Interviewer: What is the target, and where does the binder sit?

Designer: It is a putative sigma-54 modulation protein from Fibrobacterota, possibly a single domain of it. The binder, a nanobody, is modelled against two helical stretches and nearby loops and strands. All structures and binding outcomes here are computer predictions, not measurements.

Interviewer: The target sequence is: MDVQISARHCTISDTLQDHLKEEVEALGKFYPNITSASIVLDRISDLSRHCEISLNVKGAVVVASADEENMGKAIDTALERAKVQLKKANEKQKAHQAEPVSNVTTPQ

The starting nanobody, numbered sequentially rather than by an antibody scheme, is: QVQLVESGGGLVQVGGSLRLSCVVSGSLFDFYPVGWYRQAPGKRREMVADIEVDGSTKYAGSVKGRFTISRDNAKKTSYLQMNNVKPEDTGVYYCRLDARTDYWGQGTQVTVSS

Folding the sequences together gives this model.
């Protein structure tokens, strides 16, 4: 899995980036053949941080995001939301292929 | 398990300086802010300083310009540099990791004497 992390209006340590890559790669346990991941970390204000995770799966994109009071909480919530969507998409793929493969996600 | 250990407390004269350290076990340090709090005898625990993972800082008005918070990501350590200390700075100083569950150290005593 190719993982790209970008930060807007803030700087993020190498150690955070390394640990975040590990967490995102672990999402592959919930859906086979995730080809790439793009993570955007954004400092919205002194009291708000944003994390958006975009996952390229065969024929679709899974998007999960969160705004929280600090960056770690935003990442944690976005990862949990991504996990839920991947599990849901994987169950549909296993059970039946009659539906279109694309997923539409609602941020927050 | 996450553990936070404060050190560097002790006796310091008015106008003096002291540096506190908070070592955090584990990778949660890399994701979450570290805060320093203090509790004086007979008072509630109050925020002193906070540092985000991006290096952004906040200070209580009573310490701004005298105290400096920092973090060393390689050592998983936060420092509180206390300069020009005053008697009202006396108390137990705690570090906090502001995650989904708050993690607190056991505290280190700072006593400012004249």
């Amino acid at each position: 899995m190719d993982v790209q992390i970008s930060a807007r209006h803030c700087t993020i340590s190498d150690t955070l980036q390394d640990h975040l890559k590990e967490e995102v790669e672990a999402l592959g346990k919930f859906y086979p053949n995730i080809t790439s991941a793009s993570i955007v970390l954004d400092r919205i204000s002194d009291l708000s941080r944003h994390c958006e995770i975009s996952l390229n799966v065969k024929g679709a994109v899974v998007v999960a995001s969160a705004d929280e009071e600090n960056m770690g909480k935003a990442i944690d919530t976005a990862l949990e939301r991504a996990k839920v969507q991947l599990k849901k998409a994987n169950e549909k793929q296993k059970a039946h292929q009659a539906e279109p493969v694309s997923n539409v996600t609602t941020p927050q | 398990q996450v553990q936070l250990v404060e050190s560097g407390g002790g006796l310091v004269q008015v106008g003096g300086s002291l540096r506190l350290s908070c070592v955090v076990s584990g990778s949660l340090f890399d994701f979450y802010p570290v805060g320093w709090y203090r509790q004086a005898p007979g008072k509630r625990r109050e925020m002193v300083a906070d540092i985000e993972v991006d290096g952004s800082t906040k200070y209580a008005g009573s310490v701004k310009g005298r105290f400096t918070i920092s973090r060393d990501n390689a050592k998983k350590t936060s420092y509180l540099q206390m300069n020009n200390v005053k008697p009202e700075d006396t108390g137990v100083y705690y570090c906090r990791l502001d995650a989904r569950t708050d993690y607190w150290g056991q505290g280190t005593q700072v006593t400012v004497s004249s």

The first mutation is K58N in the binder's CDR2. What does it do?

Designer: K58 only grazes the target's loop residues D46 and L47. With asparagine, computed binding goes down, and the nanobody has no reliable placement. Such faint contacts do little to explain the loss.

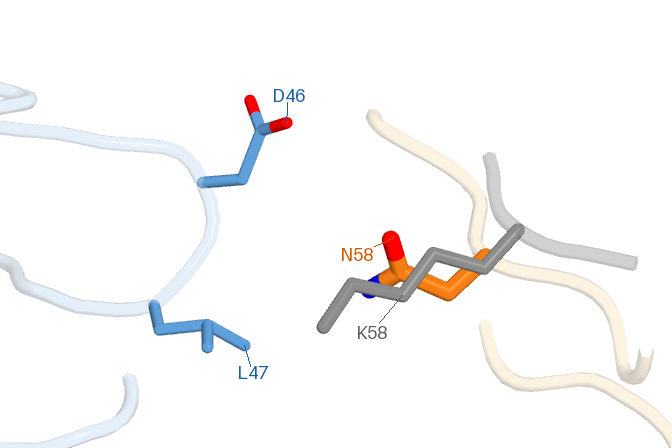
K58N beside target D46 and L47, with the old side chain gray, the new one orange and target residues blue. Here and below, any dashes link polar atoms that lie close in one sampled model; the text counts only contacts that most of the models share.

Interviewer: Also in CDR2, D54 rests against target C10 and forms a salt bridge with target R49. What about D54E?

Designer: It is strongly disfavored by the calculation, with no dependable pose. Glutamate keeps the charge but adds a methylene, so the reach of the acid probably matters.

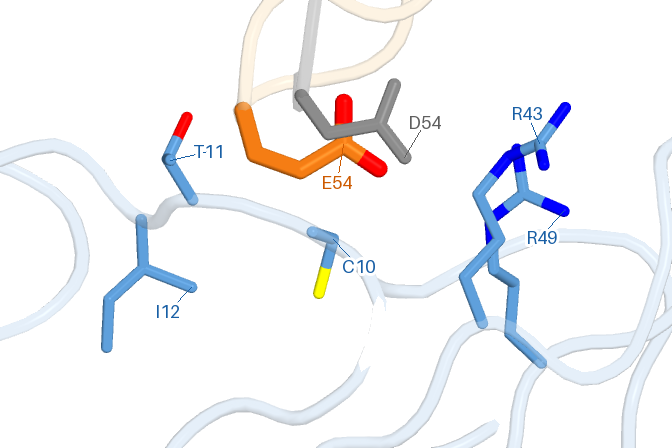
D54E with target C10, R43 and R49.

Interviewer: And D54Q, replacing that same partner of R49 with an amide?

Designer: It comes out far behind in the prediction, and its contacts are uncertain. Glutamine is both longer and neutral, so it cannot preserve the salt bridge, a likely cost.

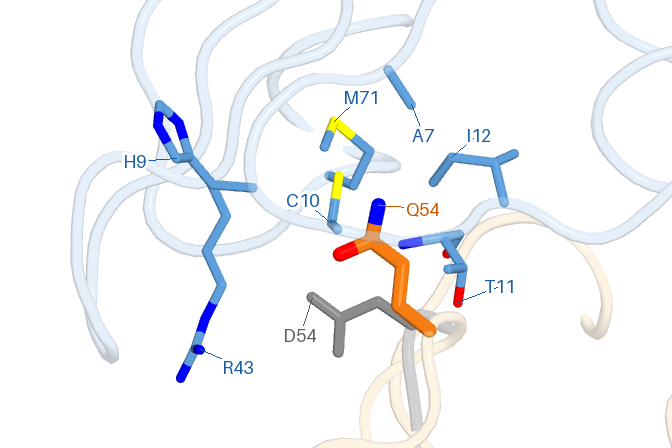
D54Q laid onto the earlier design's pose, near target C10, I12, R43 and M71.

Interviewer: In CDR3, R100 lies against target D76 and pairs with its charge. How does R100G fare?

Designer: Computed binding drops sharply, and no clear arrangement emerges. Glycine removes the side chain that makes both contacts, and it may also loosen the loop.

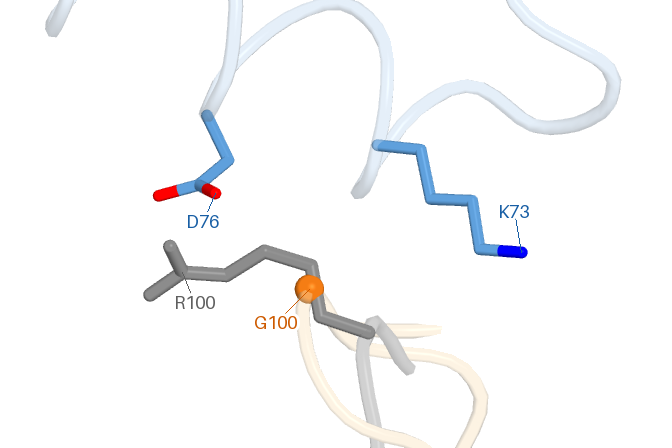
R100G with target K73 and D76.

Interviewer: Y32 in CDR1 sits against the target helix at G72 and K73. What happens with Y32W?

Designer: The predicted effect is strongly negative. There is no trustworthy pose to inspect, but the larger indole may not fit where tyrosine lies close to the helix.

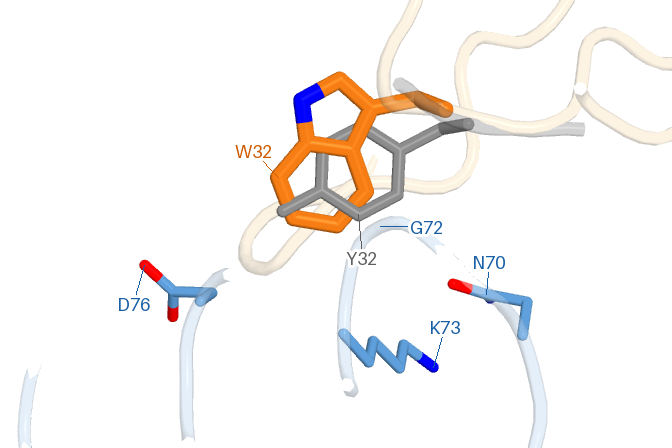
Y32W with target N70, G72, K73 and D76.

Interviewer: D30, in the same loop, hydrogen-bonds to target T15 and H19 and leans on T15. What does D30Y do?

Designer: Computed binding goes up, and this design becomes the incumbent. Y30 gives up those hydrogen bonds and packs against both T15 and H19, suggesting that this helical surface suits a broad ring. Elsewhere, binder R100 gains a hydrogen bond to target T77 and loses its packing against D76, so the benefit may not be wholly local.

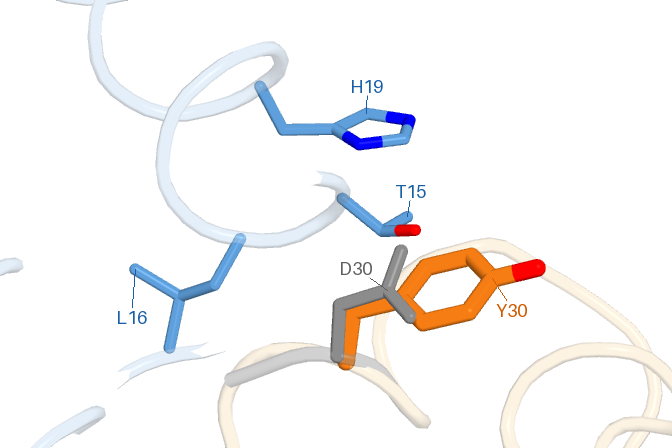
D30Y with target T15, L16 and H19.

Interviewer: With Y30 in place, what about V53H, where the CDR2 valine touches target L16?

Designer: It comes out behind in the prediction. H53 reaches target I12 as well as L16, binder F31 gains contact with target E23, and binder E52 gains a salt bridge to R49. The added contacts do not explain the decline, though placing a polar ring against hydrophobic residues may carry a cost.

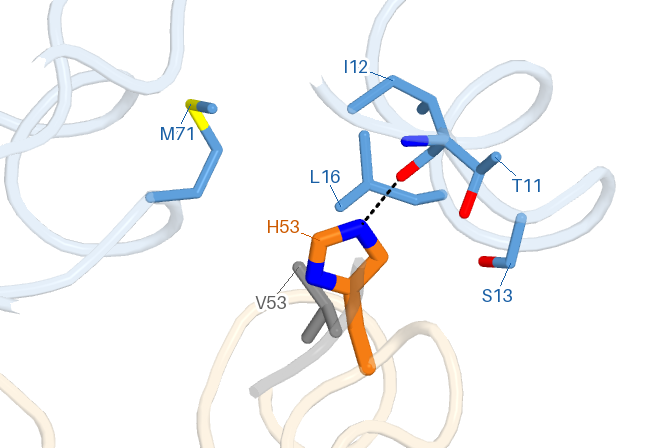
V53H with target I12, L16 and M71.

Interviewer: Its neighbour E52 only brushes target R49, E69, N70 and M71 in the incumbent. How does E52N compare?

Designer: The calculation heavily disfavors it and yields no convincing pose. Those light contacts leave the cause unclear, but glutamate's reach or its charge near R49 could matter.

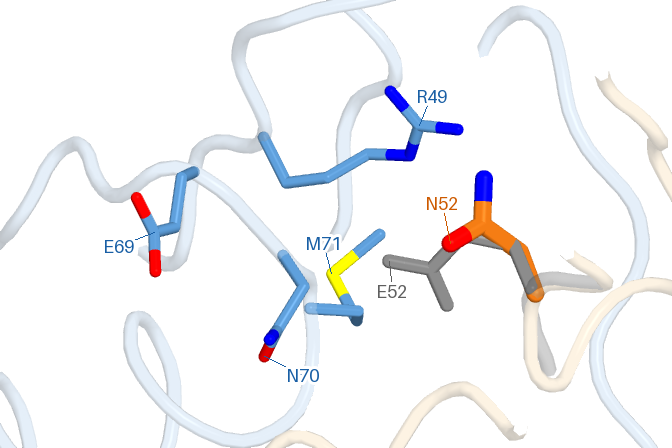
E52N laid onto the earlier design's pose, with target R49, E69, N70 and M71.

Interviewer: A99 in CDR3 just reaches target K73. And A99N?

Designer: Computed binding is essentially unchanged, so alanine stays. Asparagine makes the same glancing contact, apparently adding nothing useful.

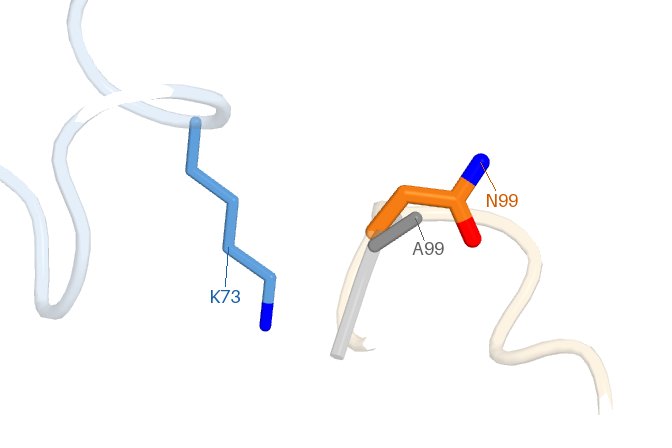
A99N beside target K73.

Interviewer: What does D54W do to the position that bridges to target R49?

Designer: The predicted effect is large and negative, leaving the pose unresolved. Tryptophan removes the charge and adds bulk. Taken with glutamate and glutamine, it suggests a need for a side chain both short and acidic.

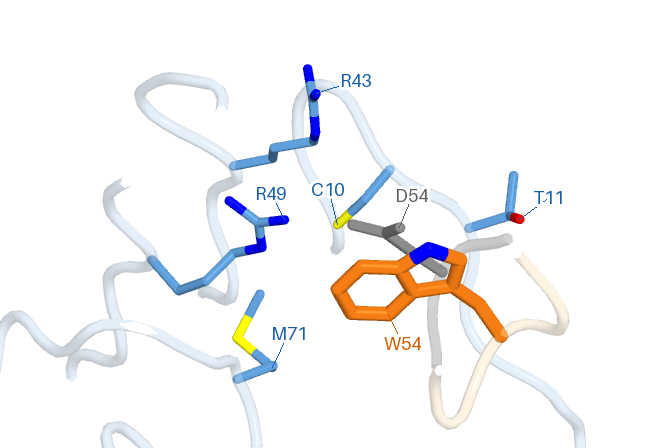
D54W with target C10, R43, R49 and M71.

Interviewer: Y32R swaps the ring against target G72 and K73 for a positive side chain. What follows?

Designer: It falls well behind the incumbent in the prediction, without a settled placement. Lost ring packing is a plausible cause, perhaps compounded by repulsion from K73.

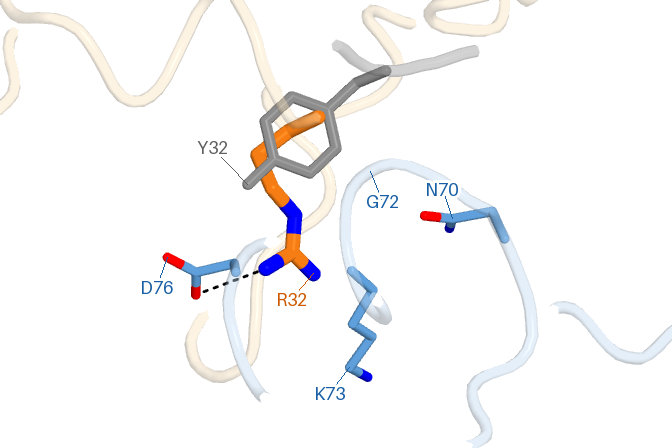
Y32R with target N70, G72, K73 and D76.

Interviewer: And Y32Q, putting a neutral amide at that same G72 and K73 contact?

Designer: Computed binding again goes down steeply, with no reliable contacts to read. Repulsion alone therefore cannot explain this position. Tyrosine's particular shape seems to matter, since tryptophan, arginine and glutamine all lose heavily.

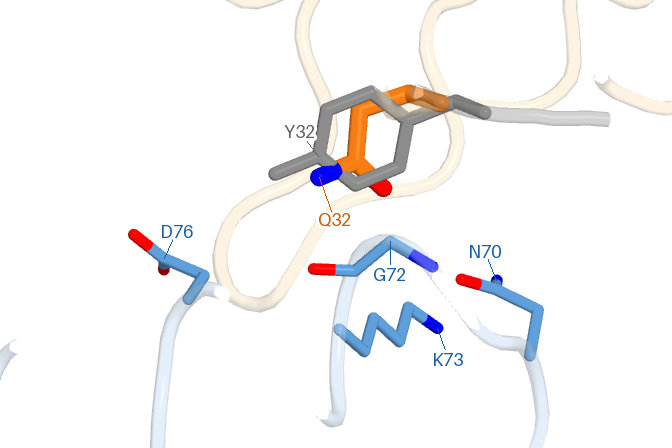
Y32Q with target N70, G72, K73 and D76.

Interviewer: What about K58H, at the lysine skimming target D46 and L47?

Designer: It comes out about level in the prediction, and lysine is kept. Histidine makes no consistent target contact, so the lysine's contacts appear dispensable. Why asparagine does worse remains unexplained.

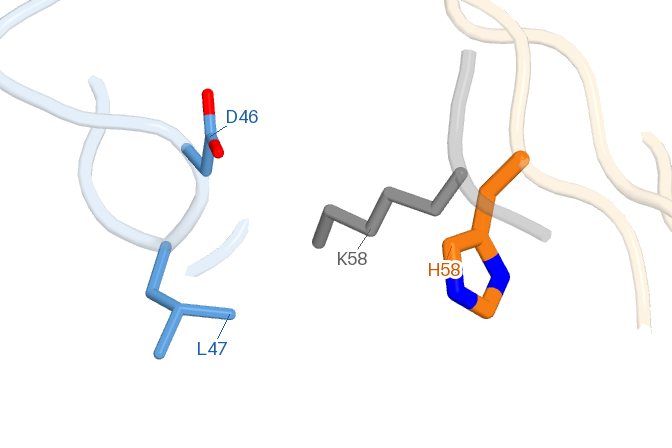
K58H beside target D46 and L47.

Interviewer: Binder Y30 lies across target T15 and H19. How does Y30R fare?

Designer: It is strongly disfavored by the calculation, and its pose is uncertain. Both charged residues seen here, aspartate and arginine, trail tyrosine, which supports the idea that ring packing suits this patch.

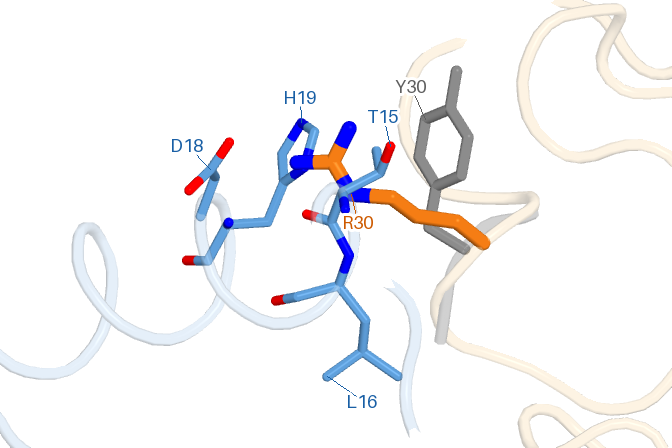
Y30R laid onto the earlier design's pose, with target T15, L16, D18 and H19.

Interviewer: D98 in CDR3 forms a salt bridge with target K73 and a backbone hydrogen bond to N70, and sits near the target's acidic E69. What does D98N do?

Designer: The predicted effect is positive, and N98 joins Y30 in the incumbent. The backbone bond remains, while a hydrogen bond to K73 replaces the salt bridge. The similarly sized amide probably relieves repulsion from E69 while still engaging the lysine.

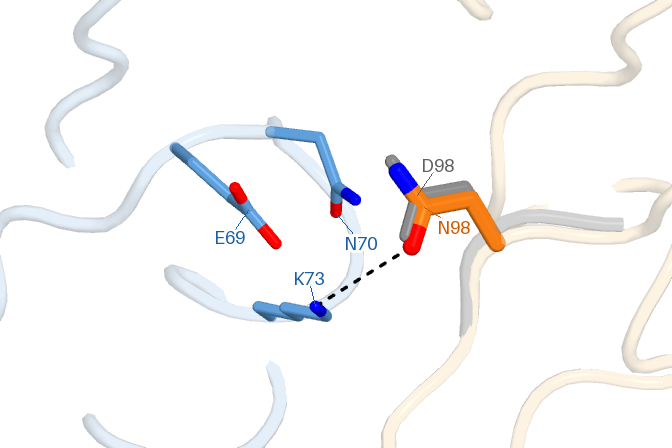
D98N with target E69, N70 and K73.

Interviewer: In this incumbent, E52 presses against target N70 and hydrogen-bonds to the backbone of M71. What about E52D?

Designer: Computed binding goes down a long way. Yet D52 keeps both contacts, and adds packing against M71 and a hydrogen bond to the G72 backbone, so the contacts do not account for it. Aspartate and asparagine are both shorter than glutamate, which hints that length matters.

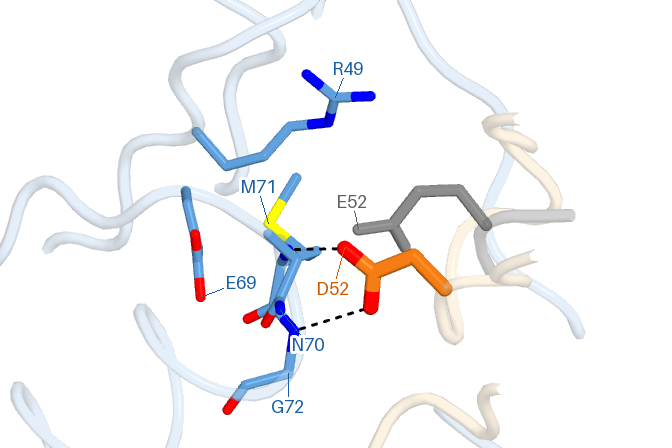
E52D with target R49, N70, M71 and G72.

Interviewer: Which design is best overall?

Designer: D30Y+D98N comes out far ahead of the start in the prediction, with moderate confidence in its modelled interface. Its sequence is: QVQLVESGGGLVQVGGSLRLSCVVSGSLFYFYPVGWYRQAPGKRREMVADIEVDGSTKYAGSVKGRFTISRDNAKKTSYLQMNNVKPEDTGVYYCRLNARTDYWGQGTQVTVSS

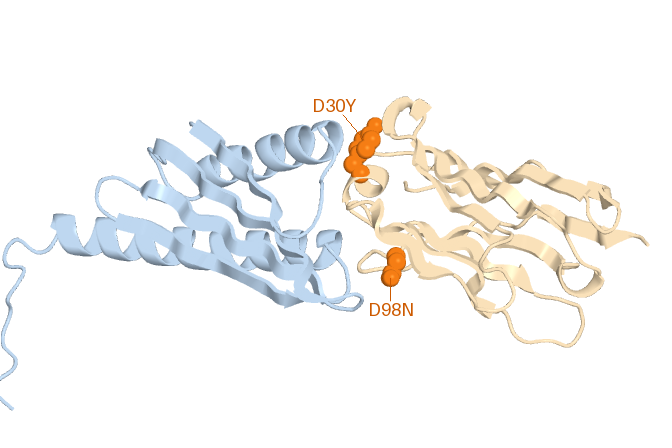
The whole final complex, target pale blue and binder pale orange, with the D30Y+D98N side chains as orange spheres.

Interviewer: What does this target want from a binder?

Designer: The predictions favor an aromatic CDR1 across the target's helices: Y30 on T15 and H19, and Y32 on G72 and K73. Between them, binder F31 contacts target H19, L20 and I75 and bonds backbone to backbone with G72, although no trial tests it.

In CDR2, they favor a full-length glutamate at 52 beside target N70 and M71, a small hydrophobic valine at 53 against L16, and a short acid at 54 facing R49. In CDR3, they favor a neutral amide at 98 near target E69 and K73, and arginine at 100 paired with D76. Binder position 99 tolerates asparagine, while 58 tolerates histidine but not asparagine.

The calculations argue against charged residues at 30, replacing Y32, shortening E52, histidine at 53, enlarging D54 and stripping away R100's side chain. Neither keeping a charge nor adding contacts is enough to ensure better predicted binding.